The target is a carboxymuconolactone decarboxylase-like domain-containing protein from bacteria, and the binder is a nanobody of 118 residues. Every structure and every outcome described here is computed by a prediction model; none has been checked by experiment. Residues are numbered sequentially along each chain.

Target sequence: MADEERRERGLAAFERVMGFKPPPLPGDVFLDATLDHLFADVWTRSGLSVRDRRIVTLTVLICLGHEATLKLHLGAAMRTGQLTDAEIDELVLHVAHYGGWPVAAVASQVVRELRAGRNAGKATQP

Starting design: QVKLEESGGGLVQAGGSLRLSCAASGSTSYLVLIGWFRQAPGKEREFVADISTDGDSTYYADSVKGRFTIYRDNYKNTVYLQMNSLKPEDTAVYYCNALDWLGLYDYWGQGTQVTVSS

Here is the predicted structure of the unmutated complex.
Amino acid sequence: MADEERRERGLAAFERVMGFKPPPLPGDVFLDATLDHLFADVWTRSGLSVRDRRIVTLTVLICLGHEATLKLHLGAAMRTGQLTDAEIDELVLHVAHYGGWPVAAVASQVVRELRAGRNAGKATQP
Amino acid sequence: QVKLEESGGGLVQAGGSLRLSCAASGSTSYLVLIGWFRQAPGKEREFVADISTDGDSTYYADSVKGRFTIYRDNYKNTVYLQMNSLKPEDTAVYYCNALDWLGLYDYWGQGTQVTVSS
């Protein structure tokens, strides 16, 4: 019962954060840990909002230069509307000044690539 | 390792239709999103549409919304882009793209040319 409740919480949090369901990989240790701990018990903690945790996650991914993973999480931010277009622009600008312009330039390109032709369908801008 | 093969491109008159296919093979069980980007000569690559691998979630660029439909084959790892009411502005090389759930790999196809004549 507790394990089922934890898994259900992880699945819901994963979809809320990522904007898609996790892959069906029965017995996969990484997916199990991701769902049962990272999403069930970390992303759901009240100490930082989902929005704040997304900002932390995006900042780390930009600074480490993990472009594919960054694309996945930037896409999630746009798809779910947890950050507005203006907030994403501010995030990239801020990281340029503290994390470095080359990694921020890559992030800016990823944002442009994901955003091309796309705007009002995301969560409403303030 | 994942391999993406595009097909279905070609020359079509404005107002016409084409259907692009992207067949995914290899270690596809880790994929969560498959979709399409396009790049016209002298322009940056831009997002067109994607679909979650369970088929429940689709997402479109505003420039193609209402004209293009992305869907997947229930029995194959194949994603389709139905392109209707094509405009000369849709002329580009169309690339299939797939992301795994960990974001460790960003897979791209070779591209297929779509040319819309006026």

The starting design sits on a surface built from target helices and the loops between them. In its CDR1, Tyr30 packs against target Leu25, while Val32 and Leu33 lie on target Phe20. In CDR2, Asp50 and Asp56 form salt bridges with target Arg79 and Lys21. CDR3 brings Trp101 into a greasy patch of target Pro23, Leu25, Phe30, Leu31 and Thr34, pairs the backbone of Gly103 with that of target Thr69, and sets Asp106 against target Lys71. The framework joins in too: Glu44 forms a salt bridge with target Arg112, and Phe47 pairs through its backbone with target Glu113.

Trial 1 makes two swaps in CDR3, L99F and D106E. Together they are predicted to boost binding, and both are carried forward. Leu99 packs on target Lys71 and Leu72; Phe99 keeps these contacts and adds target Ala68. Glu106 retains the salt bridge with target Lys71 and now packs on it as well. The larger ring may help by covering more nonpolar surface, but the trial does not separate the two swaps.

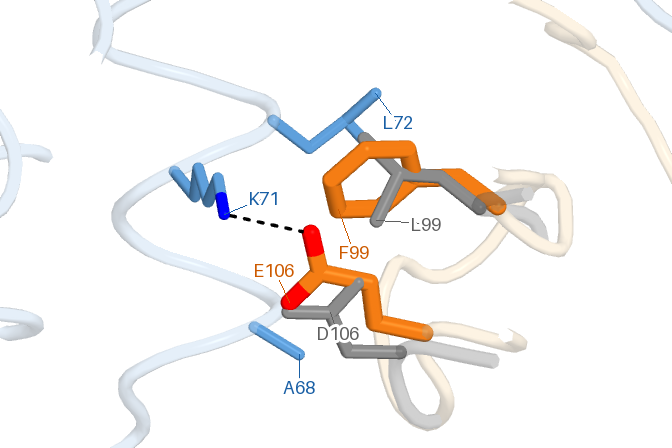
The swaps L99F and D106E near target Ala68, Lys71 and Leu72, with the old side chains in gray, the new ones in orange and the target's residues in blue. The close-ups each come from a single predicted structure, whose polar contacts are dashed; the text follows the consensus of the predictions, so the two can differ.

Trial 2 combines L33Y in CDR1 with F99L and G103N in CDR3. The variant is far inferior by the score, so the working design stands. Before the swaps, Leu33 packs on target Phe20, Phe99 on target Ala68, Lys71 and Leu72, and Gly103 pairs with target Thr69. Afterwards the model cannot place any of the three with confidence, and nothing here shows which swap does the harm.

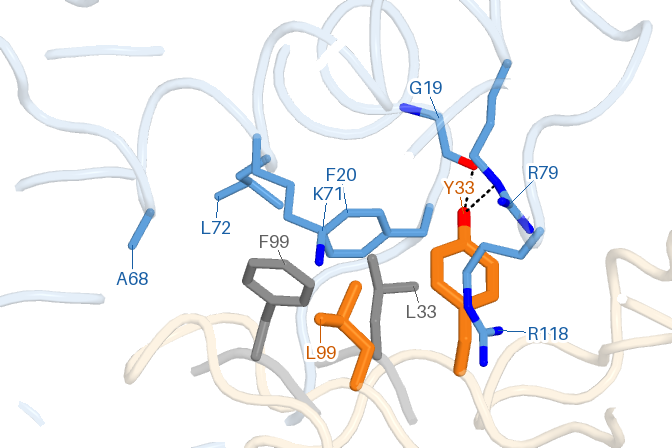
The swaps L33Y and F99L, with target Gly19, Phe20, Ala68, Lys71, Leu72, Arg79 and Arg118.

Trial 3 tests W101Y alone, at the CDR3 residue in the greasy patch. The predicted binding is essentially unchanged, and Trp101 stays. The tryptophan packs on target Pro23, Phe30, Leu31 and Thr34. Tyrosine touches target Pro23, Leu25 and Leu31, and its side chain hydrogen-bonds to the backbone of Leu31. That new polar contact plausibly offsets the smaller aromatic surface.

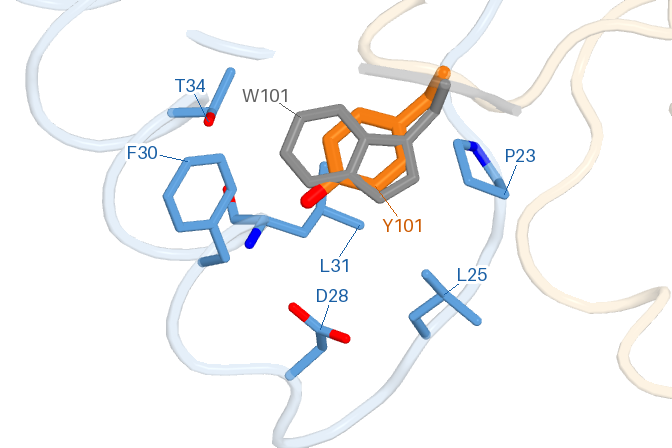
The swap W101Y, with target Pro23, Leu25, Asp28, Phe30, Leu31 and Thr34.

Trial 4 returns to CDR1 with the single swap L33T. It is predicted to diminish binding severely and is not kept. Leu33 packs on target Phe20, whereas the threonine variant has no reliably predicted placement. Threonine is smaller and more polar than leucine, so it probably offers too little nonpolar surface to the phenylalanine.

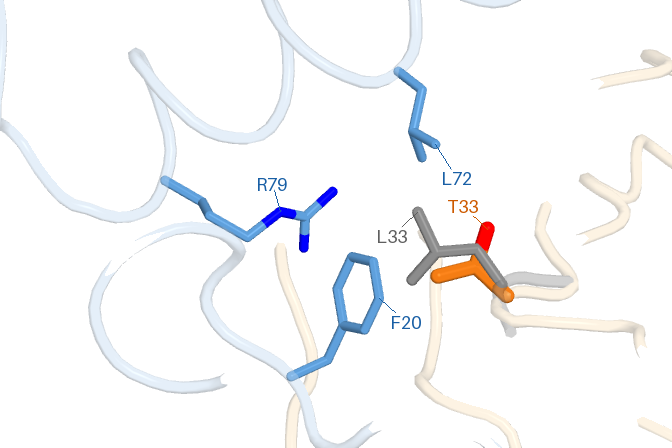
The swap L33T, laid onto the earlier design's pose, with target Phe20, Leu72 and Arg79.

Trial 5 pairs Y30F in CDR1 with G103L in CDR3. By the score the result is much inferior, and neither swap is retained. Phe30 still packs on target Leu25 and also reaches target Pro23, but Leu103 has none of the backbone hydrogen bonds that Gly103 makes with target Thr69. The whole binder shifts, and framework contacts from Phe37 and Glu46 disappear. The lost backbone pairing is a likely contributor, though the swaps are not tested apart.

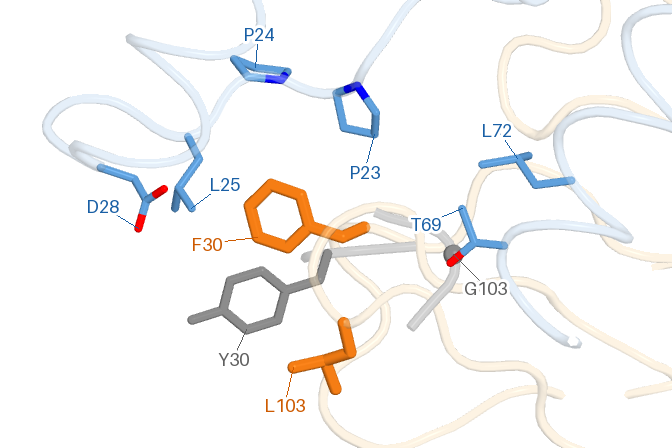
The swaps Y30F and G103L, with target Pro23, Pro24, Leu25, Asp28, Thr69 and Leu72.

Trial 6 puts W101K and L104Y into CDR3. The pair is predicted to weaken binding greatly, leaving the working design as it was. Trp101 fills the patch around target Pro23, Phe30, Leu31 and Thr34, while Leu104 only grazes target Ala68 and Thr69. Neither replacement settles into a trustworthy position. A charged lysine is a poor match for a largely nonpolar patch, which may explain much of the loss, but L104Y cannot be cleared.

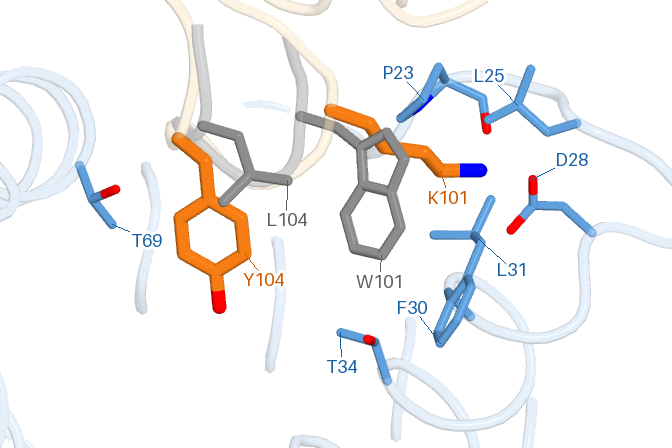
The swaps W101K and L104Y, laid onto the earlier design's pose, with target Pro23, Leu25, Asp28, Phe30, Leu31, Thr34 and Thr69.

Trial 7 joins L33F, Y59F and G103L, one swap in each CDR. The combination falls far below the working design and is dropped. Phe33 in fact touches more of the target than Leu33 does, adding Arg79 and Arg118 to Phe20. Phe59, however, leaves target Met78 and Arg79 for Lys122 and Gln125, and Leu103 loses the pairing with target Thr69. Framework contacts from Phe47 and Ser63 go as well. Extra packing at one position evidently does not make up for the rest, whichever swap is to blame.

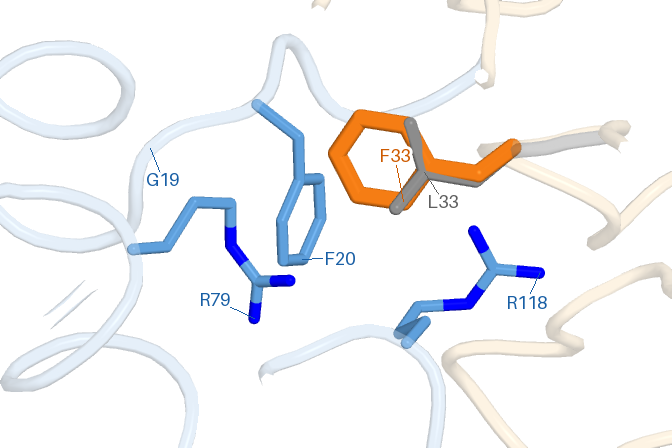
The swap L33F, with the old binder laid onto the new pose and target Gly19, Phe20, Arg79 and Arg118 drawn.

Trial 8 brings together Y59W in CDR2 with W101N and G103T in CDR3. Its predicted binding is drastically poorer, and no swap survives. Tyr59 packs on target Met78 and Arg79, Trp101 on the greasy patch, and Gly103 pairs with target Thr69; in the variant, none of the three replacements is placed with confidence. Asparagine is small and polar where tryptophan is large and aromatic, a probable handicap, yet the trial cannot divide the loss among the swaps.

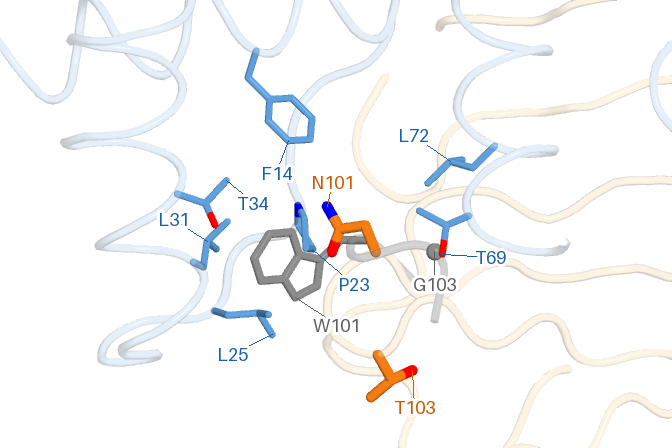
The swaps W101N and G103T, laid onto the earlier design's pose, with target Phe14, Pro23, Leu25, Leu31, Thr34, Thr69 and Leu72.

Trial 9 lengthens an acidic side chain in CDR2 with D50E. The variant is inferior by the score, and Asp50 is kept. Aspartate forms a salt bridge with target Arg79; glutamate forms one with target Arg118 instead, and the hydrogen bond from Ser63 to the backbone of target Gly117 is lost. The charge is the same, so the extra length is the likely cause of the change in partner.

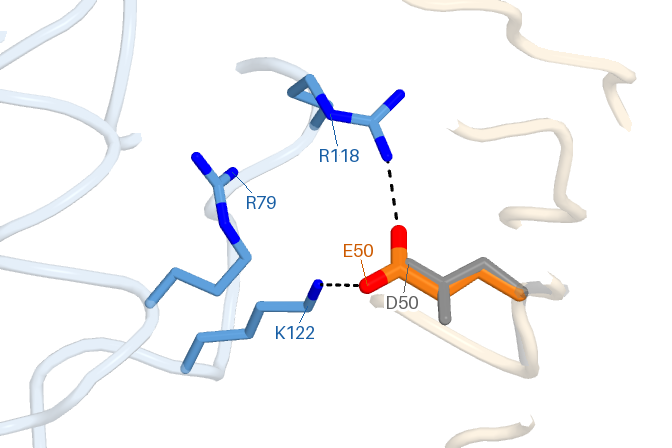
The swap D50E, with the old binder laid onto the new pose and target Arg79, Arg118 and Lys122 drawn.

Trial 10 revisits the greasy patch with W101F alone. It is predicted to diminish binding by a wide margin, so Trp101 remains. The tryptophan's contacts with target Pro23, Phe30, Leu31 and Thr34 give way to a phenylalanine that the model cannot position reliably. Phenylalanine has less surface than tryptophan and lacks the hydroxyl that lets tyrosine hydrogen-bond here, which may be why it alone of these three aromatics fails.

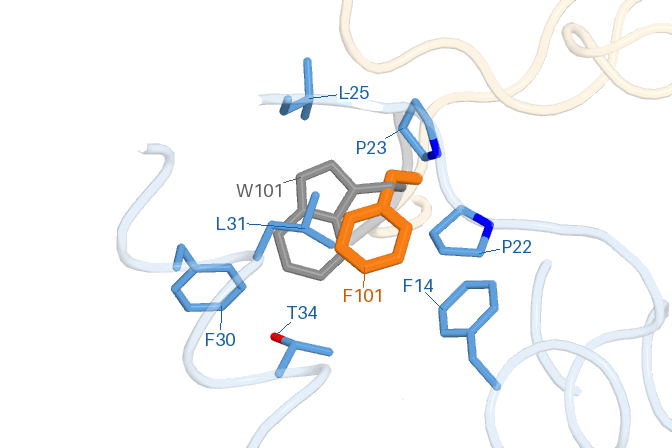
The swap W101F, with target Phe14, Pro22, Pro23, Leu25, Phe30, Leu31 and Thr34.

Trial 11 couples L31F in CDR1 with G103R in CDR3. The score places it far behind the working design, and both swaps are discarded. Residue 31 only brushes target Pro23, as leucine or as phenylalanine. Arg103, by contrast, has no lasting contact with the target, and the backbone pairing with target Thr69 is gone. Trp101 moves too, trading target Pro23 for Phe14 and Leu72. The contacts point towards position 103, without proving it.

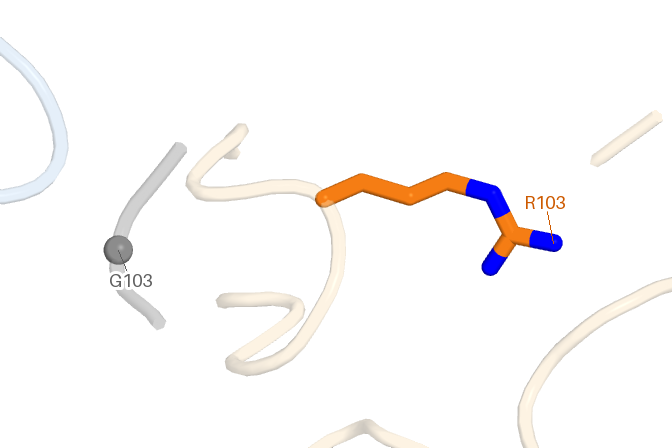
The swap G103R, with the old binder laid onto the new pose and no target residue close enough to be drawn.

Trial 12 replaces the aromatic ring gained earlier in CDR3, through F99Q. This swap is predicted to boost binding, and Gln99 enters the working design. Phe99 packs on target Ala68, Lys71 and Leu72, while Gln99 keeps only Leu72. Elsewhere, Tyr30 gains a hydrogen bond to target Asp28. Fewer contacts at the swapped position do not explain the gain; a polar side chain may simply suit a site beside a charged lysine.

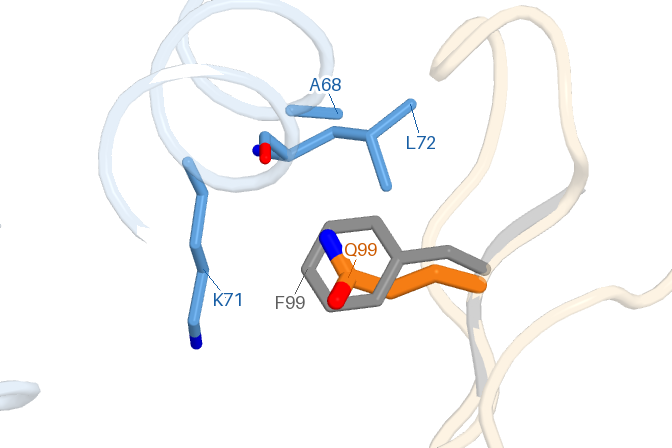
The swap F99Q, with target Ala68, Lys71 and Leu72.

Trial 13 changes a single CDR3 residue, G103I. The outcome is a steep predicted loss, and Gly103 is retained. Its backbone hydrogen bonds with target Thr69 vanish, Ile103 finds no steady partner, and new packing by Ser52 on target Phe20 does not compensate. With no other swap present, the loss belongs to this position: the bulkier side chain probably prevents the close backbone approach that glycine allows.

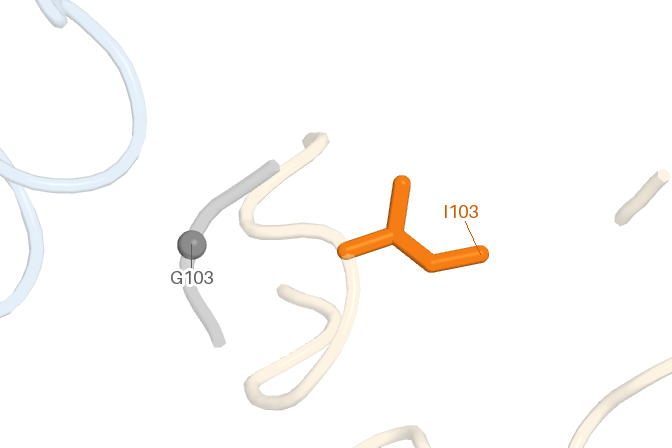
The swap G103I, with the old binder laid onto the new pose and no target residue close enough to be drawn.

Trial 14 exchanges Tyr105, near the end of CDR3, through Y105K. The score hardly moves, and the tyrosine stays. Both side chains only skim target Ala68, so there is little at this position to win or lose. Small rearrangements at Tyr30, Ser52 and Trp101 bring no net benefit.

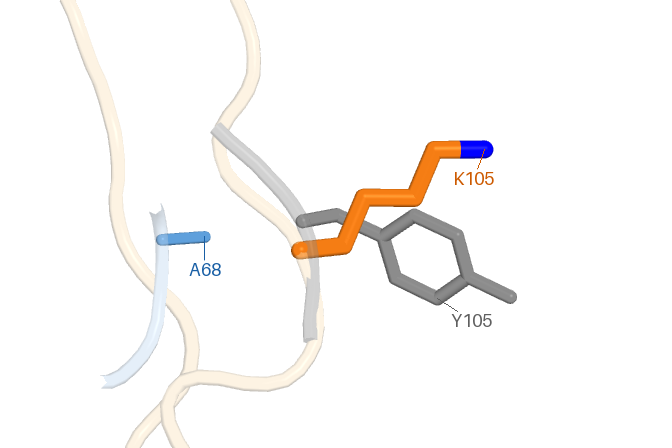
The swap Y105K, with target Ala68.

Trial 15 makes the modest CDR2 swap T53S. Predicted binding is level with the working design, which is left unaltered. Neither threonine nor serine touches the target steadily, which fits the flat result, although the packing of Glu46 on target Ala116 is lost.

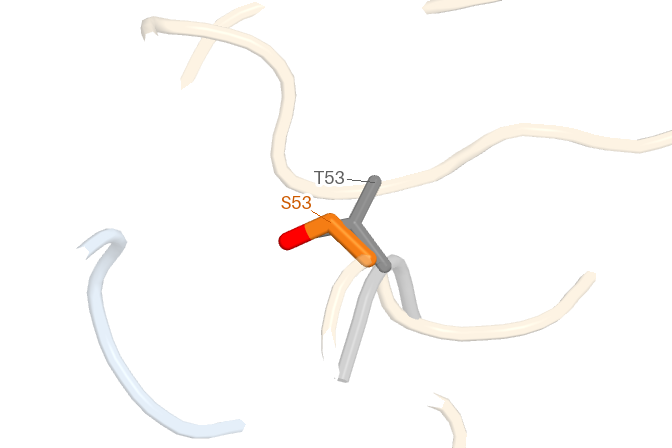
The swap T53S, with no target residue close enough to be drawn.

Trial 16 unites Y30R in CDR1, T53S in CDR2 and E106D in CDR3. The trio is superior by the score, and all three are carried forward. Arg30 still packs on target Leu25 and replaces the hydrogen bond to target Asp28 with a salt bridge. Ser53 remains clear of the target, and Asp106 holds the same salt bridge with target Lys71 as Glu106. Asn97 and Gln99 also gain contacts with that lysine. The new opposite-charge pair at position 30 is a reasonable explanation, but the swaps are not isolated.

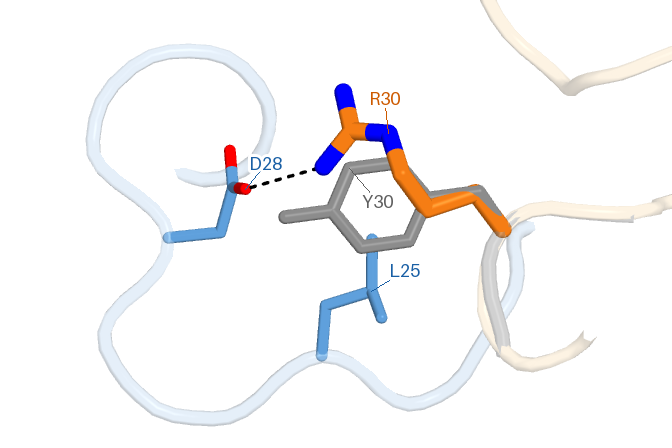
The swap Y30R, with target Leu25 and Asp28.

Trial 17 reverses the charge at position 30 with R30D and adds Y105V in CDR3. The result is predicted to bind less well, and the working design keeps Arg30 and Tyr105. Arg30 packs on target Leu25 and forms a salt bridge with target Asp28; Asp30 merely grazes target Pro23 and Leu25. Val105 skims target Ala68 just as Tyr105 does. Placing one acid near another is the likelier fault, though Y105V is not tested alone.

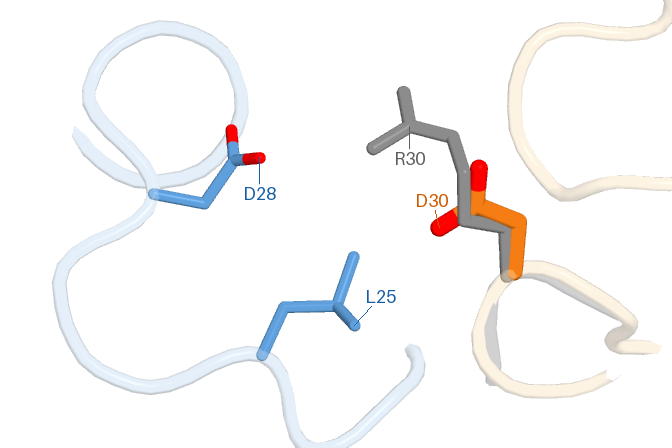
The swap R30D, with target Leu25 and Asp28.

The best design overall is therefore the one from trial 16, predicted to bind far better than the starting design. It differs from the start by Y30R, T53S and L99Q, since position 106 has returned to aspartate.

Final design: QVKLEESGGGLVQAGGSLRLSCAASGSTSRLVLIGWFRQAPGKEREFVADISSDGDSTYYADSVKGRFTIYRDNYKNTVYLQMNSLKPEDTAVYYCNAQDWLGLYDYWGQGTQVTVSS

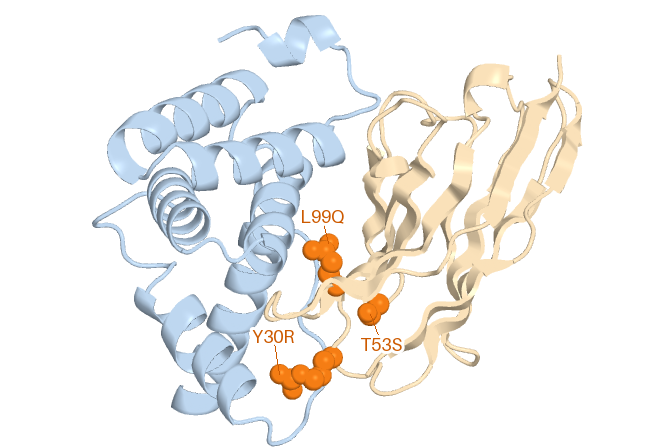
The whole final complex, with the target in pale blue, the binder in pale orange and the side chains that differ from the start as orange spheres.

Taken together, the predictions favor a binder that satisfies a few demanding positions on this target. Position 103 calls for glycine, whose backbone pairs with target Thr69: isoleucine fails there alone, and leucine, asparagine, threonine and arginine all fail in combinations. Position 101 needs a large aromatic side chain in the patch around target Pro23 and Leu31. Tryptophan and tyrosine score alike, phenylalanine does not suffice, and lysine and asparagine appear only in failing combinations. Position 33 favors leucine against target Phe20; threonine is clearly worse, while the aromatic alternatives are never tested alone.

Charge matters around these anchors. Aspartate at position 50 is preferred to glutamate for pairing with target Arg79. At position 30, arginine suits target Asp28 and an acid probably does not. Either acid at position 106 keeps the salt bridge with target Lys71, and no trial separates their merits. Position 99 is more forgiving, with glutamine preferred to phenylalanine for reasons the contacts leave unclear. Positions 53 and 105 have little contact with the target, and the single swaps there change almost nothing. The framework contacts with target Arg112 and Glu113 persist in the final design, but no trial swaps the residues that make them, so their importance remains untested.